Side-chain replacements in a minibinder for a ketosteroid isomerase-like protein

The target is a ketosteroid isomerase-like protein from Actinomycetes.

Target sequence: MGVVDDFRRTVLEKDVPAILATLSPDITFHSPVMPKPYRSRAAVAPLLTALAEVFEDFAYTAEFDGHSTEAVRPDVGSPRHALQFTATVDGKSITGMDVLATGDDGLISEVTVLVRPLTAAHSLARLVGRRMAEA

Starting binder sequence: MKKLTKKLMVEYLKKEINEKEIEKLKNGKLIDEHVMGLAYGFYSYATDYMEENPDLSEEEREELEEAQEKILELTQGEVEDVAEYLKSFLN

Every structure and binding outcome here comes from computation, and nothing has been measured.

If we make H34W+G37D in the starting binder, our first baseline, do we lose affinity?

Prediction: Yes, affinity falls sharply. Both positions lie in the binder's third helix, where H34 rests against target G129 and A133, and G37 grazes target A125 and R126. The variant has no reliable bound pose. Larger side chains may not fit so close to the target helix, but neither replacement can be blamed individually.

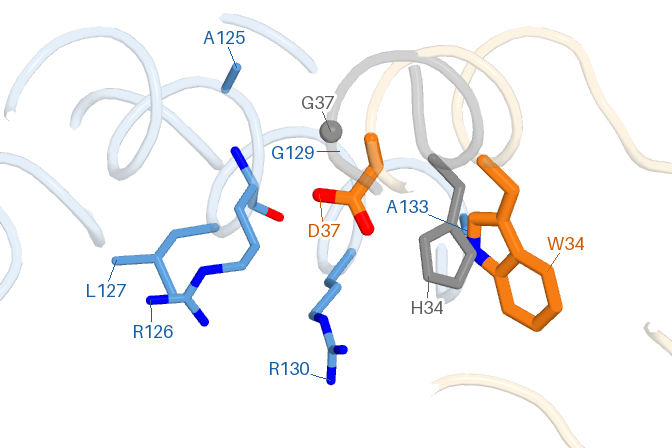
H34W+G37D near target A125, R126, G129 and A133, with old side chains in gray, new ones in orange and target residues in blue. Throughout, dashed lines are the polar contacts of just the one model drawn; the text counts only contacts that most of the models share.

What is the net effect on binding of E21D+D32Y?

Prediction: Essentially none. Binder E21, in the second helix, only brushes target R130, and the shorter aspartate makes no lasting contact. In the third helix, Y32 improves on the faint touch of D32, packing against target M34 and K36 and hydrogen bonding to the K36 backbone. Binder E16 meanwhile gains packing on target R126 but loses a backbone hydrogen bond with R130. These changes may cancel, and the baseline stays.

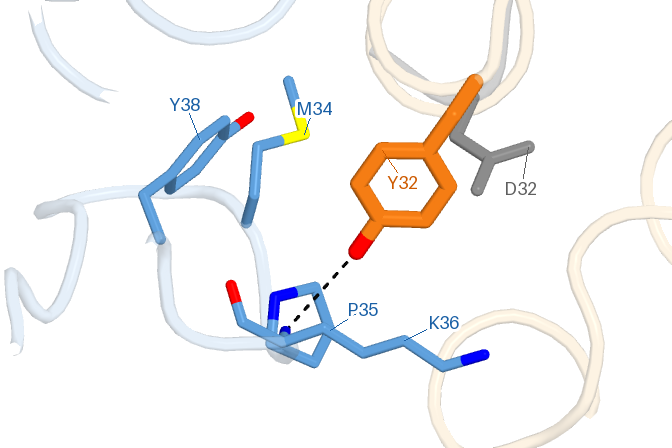
D32Y beside target M34, P35, K36 and Y38.

Which binds the target more strongly, Y12W or the baseline?

Prediction: The variant appears stronger. Y12, in the binder's first helix, hardly reaches target R126, whereas tryptophan packs against it. A broad aromatic ring suits arginine's flat, positively charged end, which may explain the gain. Y12W is carried forward as the new baseline.

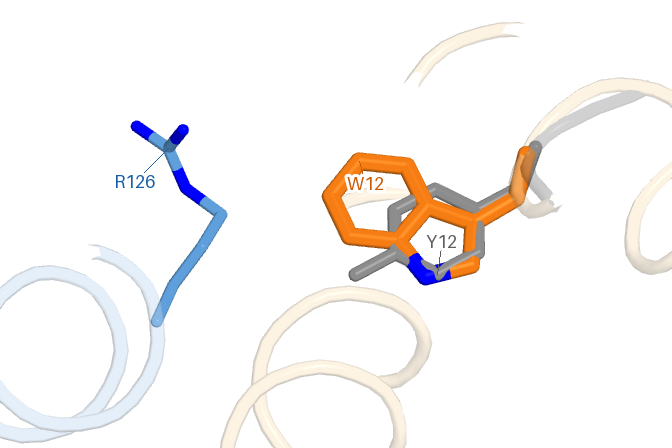
Y12W next to target R126.

Does H34Q improve binding?

Prediction: No, binding is neither better nor worse. Glutamine lies against target G129 and A133 just as histidine does, and binder E16 picks up packing on target R126. A polar side chain of similar length seems able to stand in for the ring. The baseline keeps H34.

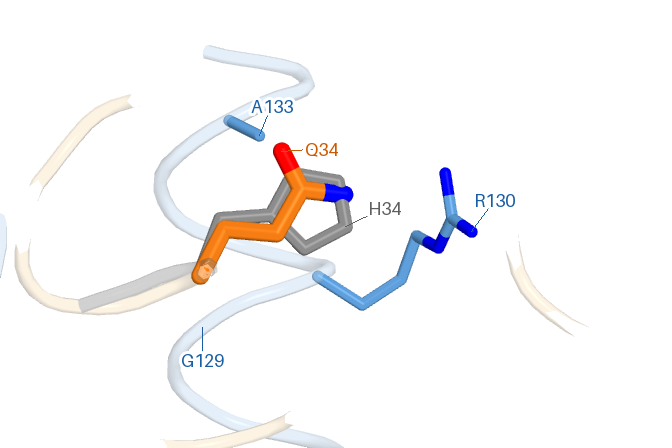
H34Q alongside target G129, R130 and A133.

After W12F, does the binder attach better than before?

Prediction: No, about as before. Phenylalanine preserves the packing on target R126, so tryptophan's larger ring system seems dispensable. The contacts do not explain why the similar tyrosine engages less well. W12 remains.

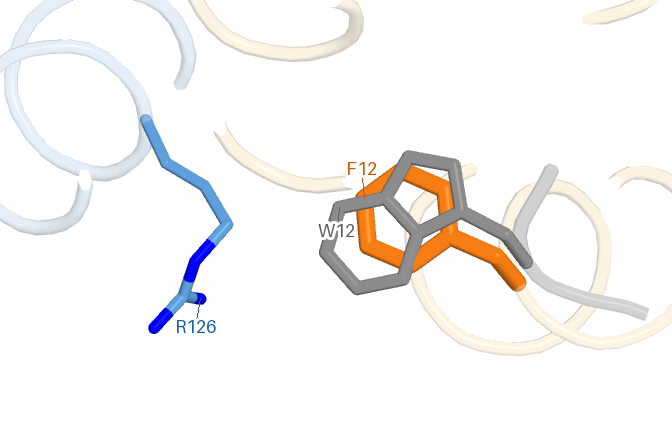
W12F against target R126.

Does making E16Q+E33M cost us affinity?

Prediction: Yes, a great deal. In the baseline, E16 on the binder's first helix forms salt bridges with target R126 and R130. E33, on the third, packs against target M34, Y38 and M132 and hydrogen bonds to Y38. The replacements remove both negative charges, and no dependable pose emerges. This step cannot say which matters more.

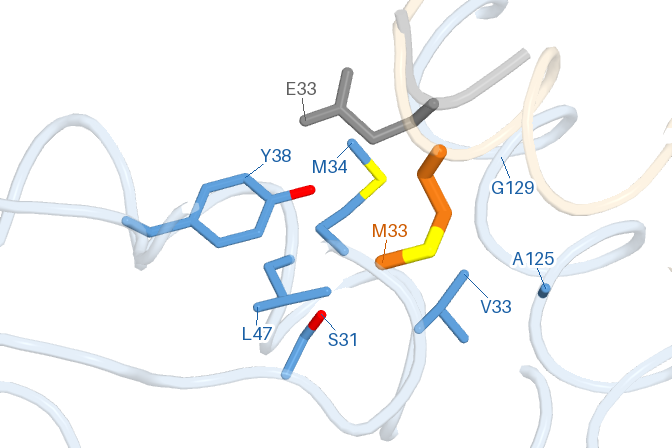
E33M among target V33, M34, Y38, A125 and G129.

What does W12R do to binding overall?

Prediction: It causes a large net loss. An aromatic ring packed on target R126 gives way to a positive charge close to that same arginine. Repulsion is the likely cause, and it fits the better showing of the uncharged rings at binder position 12.

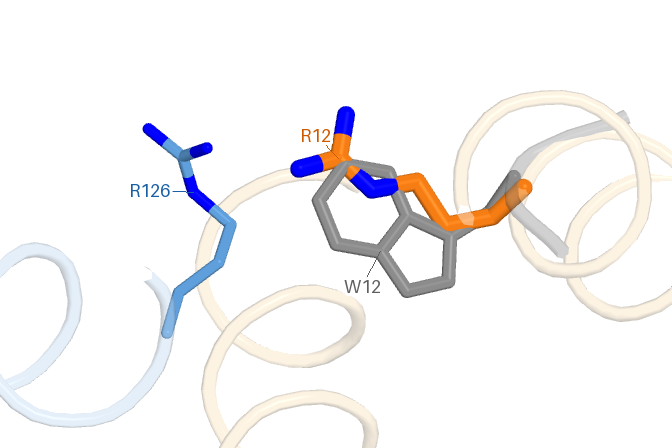
W12R near target R126.

How does D32E+E33M rank against the baseline?

Prediction: The baseline binds far more strongly. Binder E32 reaches a salt bridge with target K36, and M33 spreads across target V33, M34, Y38, V128, G129 and M132. However, methionine cannot keep glutamate's hydrogen bond to Y38. That bond may be worth more than the added packing, although the paired replacements leave the cause uncertain.

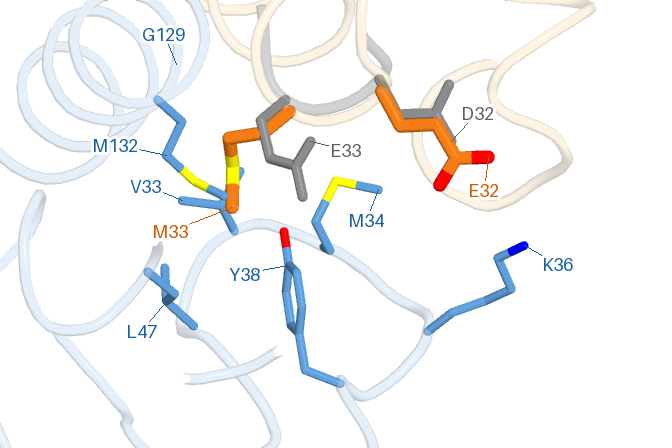
D32E+E33M with target V33, M34, K36, Y38, G129 and M132.

Is E16M an improvement in binding?

Prediction: No, it is a severe regression. Methionine is long and flexible like glutamate, but uncharged. The salt bridges to target R126 and R130 disappear, leaving only a glancing touch. With no other replacement involved, this points to the negative charge at binder position 16 as important.

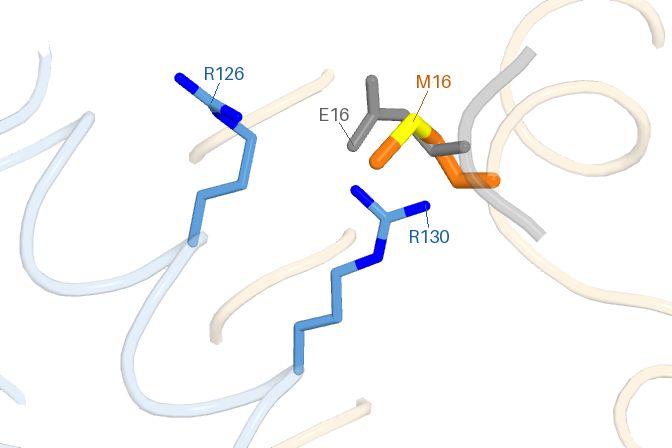
E16M facing target R126 and R130.

Could you say whether the binder holds the target better after E33I?

Prediction: No, it holds much less well. Isoleucine packs against target V33, M34, G129 and M132, but both the packing and the hydrogen bond with target Y38 are gone. Although the surroundings are largely hydrophobic, this single replacement suggests that they favor a side chain able to meet the tyrosine's hydroxyl.

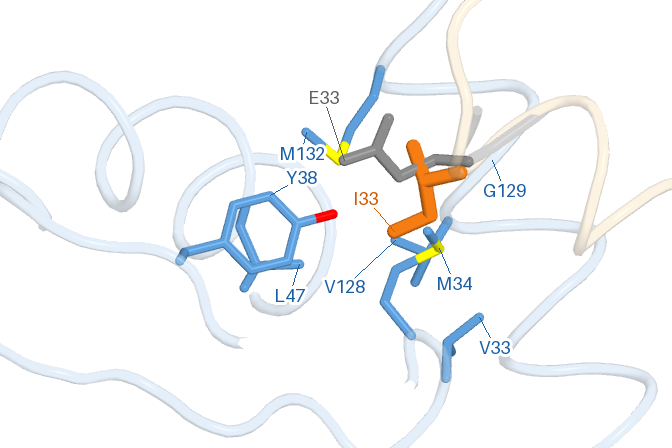
E33I surrounded by target V33, M34, Y38, G129 and M132.

If we make I31T, does affinity drop?

Prediction: Yes, steeply. I31 sits in a binder loop just before the third helix and covers target M132 and A133. Threonine is also branched, but it is smaller and more polar, and it keeps no stable contact. The loss probably reflects that hydrophobic patch being left uncovered.

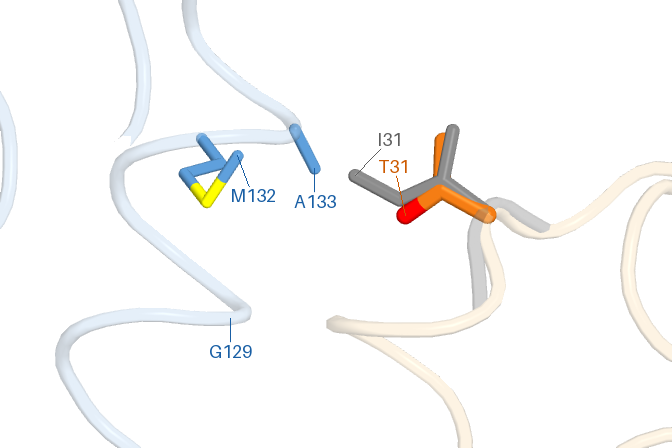
I31T by target G129, M132 and A133.

What is the net effect of D32E+E33A?

Prediction: A heavy loss in binding. Binder E32 only skims target M34, as D32 does, and this time forms no salt bridge. Alanine at 33 scarcely reaches target M34, Y38, G129 and M132 and cannot hydrogen bond through its side chain. Losing E33 is the likelier cause given E33I, though this step does not isolate it.

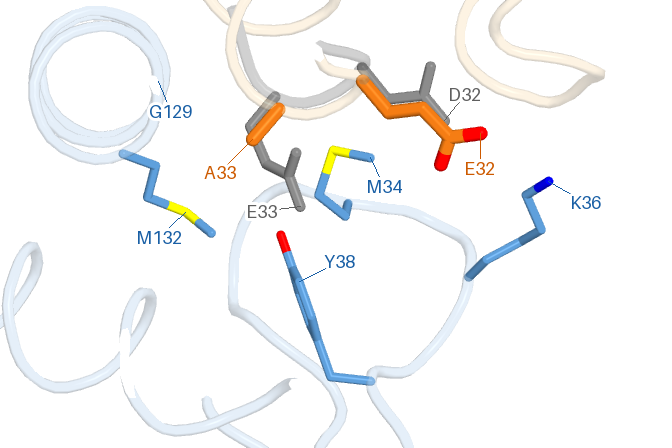
D32E+E33A near target M34, K36, Y38, G129 and M132.

Between E16I and the baseline, which is the stronger binder?

Prediction: The baseline, by a wide margin. Isoleucine offers no charge to pair with target R126 and R130, and the variant finds no convincing pose. As with methionine, a hydrophobic side chain seems a poor substitute for glutamate at binder position 16.

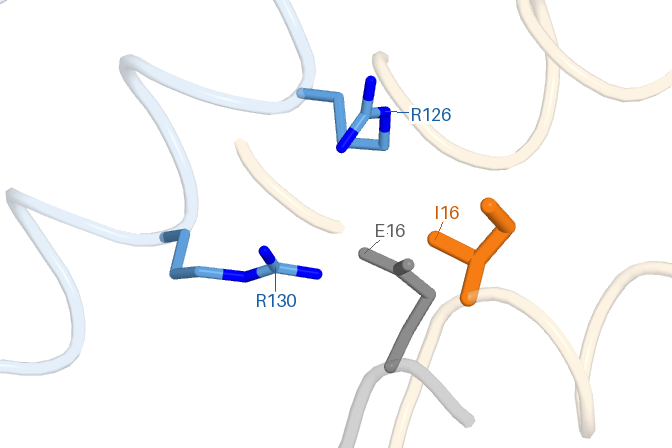
E16I beside target R126 and R130.

Does the S44N variant represent an improvement?

Prediction: Yes, binding improves. S44, in the binder's third helix, hydrogen bonds to target H122. Asparagine keeps that bond, packs on H122, and adds hydrogen bonds to target S123 and the backbone of T119. Its amide reaches farther and can both donate and accept, which plausibly suits this polar stretch of helix. S44N joins Y12W in the baseline.

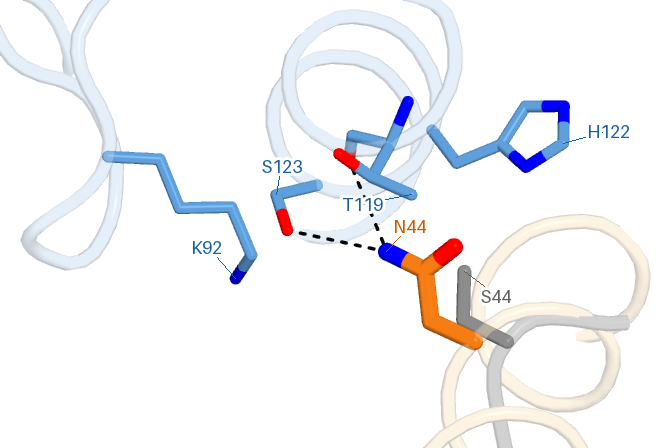
S44N with target K92, T119, H122 and S123.

Following N44Y, does the binder attach more firmly?

Prediction: No, it attaches far less well. Tyrosine packs against target T119 and H122 but makes none of asparagine's hydrogen bonds, and binder Y43 loses its own packing on H122. This site appears to prefer a compact hydrogen-bonding group to a large ring.

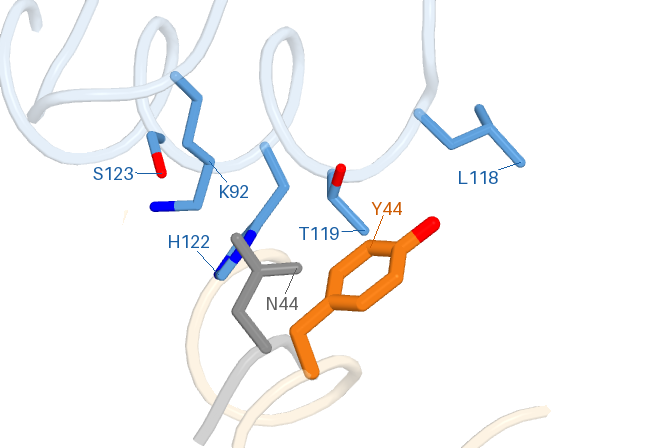
N44Y close to target T119, H122 and S123.

Do we lose affinity if we make Y40F+Y43N?

Prediction: No, we gain it. Both positions are in the binder's third helix. F40 keeps tyrosine's packing on target H122 and A125 and recovers a contact with V33 seen in the starting design. The smaller N43 still packs on H122, and binder N44 gains packing on target T119. Dropping a hydroxyl near valine and trimming a neighboring ring may allow a closer fit, but the credit cannot be divided. Both replacements enter the baseline.

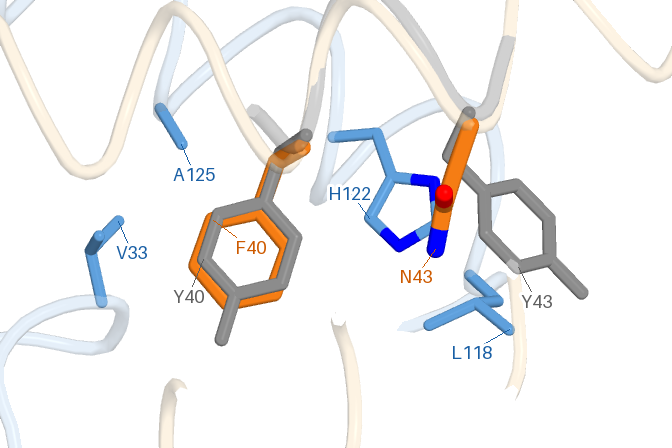
Y40F+Y43N around target V33, L118, H122 and A125.

Where does D32P+E33R leave binding on balance?

Prediction: At a large net loss, with no trustworthy pose. Proline replaces an aspartate that only grazes target M34, and it could disturb the start of the binder's third helix. Arginine puts a longer, oppositely charged side chain where E33 fits against target M34, Y38 and M132. Either could be responsible.

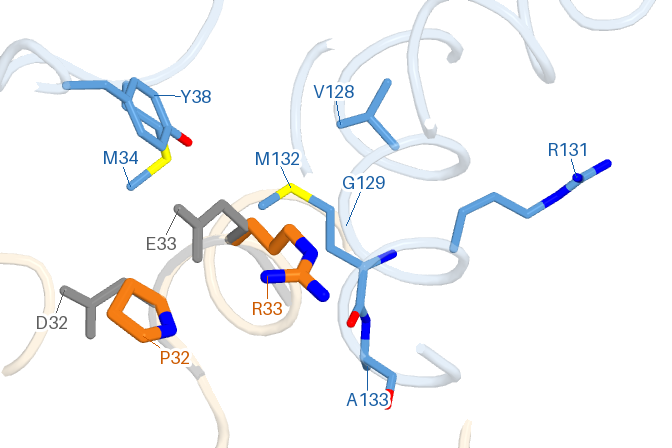
D32P+E33R laid onto the earlier design's pose, near target M34, Y38, G129 and M132.

Rank H34Y against the baseline: which binds more strongly?

Prediction: The baseline does. Tyrosine retains the packing on target G129 and A133 and extends it to R130, but binder E33 stops packing on target Y38. The larger ring may shift its neighbor out of place, which would fit glutamine being tolerated and the tryptophan-containing pair faring poorly. H34 stays.

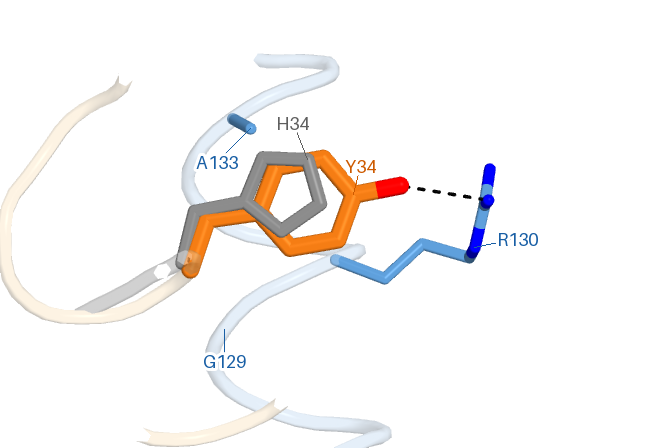
H34Y against target G129, R130 and A133.

The best design overall carries Y12W+Y40F+Y43N+S44N. It has a confidently modelled interface and is predicted to bind far better than the starting binder.

Final binder sequence: MKKLTKKLMVEWLKKEINEKEIEKLKNGKLIDEHVMGLAFGFNNYATDYMEENPDLSEEEREELEEAQEKILELTQGEVEDVAEYLKSFLN

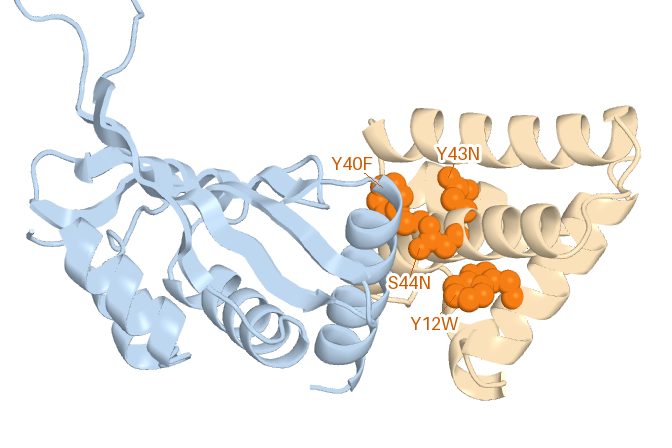
The whole final complex, with the target in pale blue, the binder in pale orange and side chains that differ from the start as orange spheres.

The predictions favor a binder that matches the changing chemistry along the target helix from T119 to A133 and holds the nearby loop from V33 to Y38. Target R126 and R130 call for a negative charge, supplied by binder E16, and R126 also suits tryptophan or phenylalanine at binder position 12. Binder I31 provides hydrophobic cover for target M132 and A133. At binder position 33, glutamate is favored, combining packing with a hydrogen bond to target Y38, while position 34 takes a moderately sized histidine or glutamine over target G129 and A133.

Around target T119, H122 and S123, the predictions favor the compact amide of binder N44, with F40 and N43 supported as a pair. Binder M36 on target M34 and the salt bridge from binder E78 to target K36 persist from start to finish, but their importance is untested.

The binder changes to avoid, on these predictions, are a positive charge at 12, loss of the charge at 16, a small polar residue at 31, replacement of the glutamate at 33, and large aromatic rings at 34 or 44. Extra packing is not expected to help when it comes at the cost of the hydrogen bonds made by E33 or N44.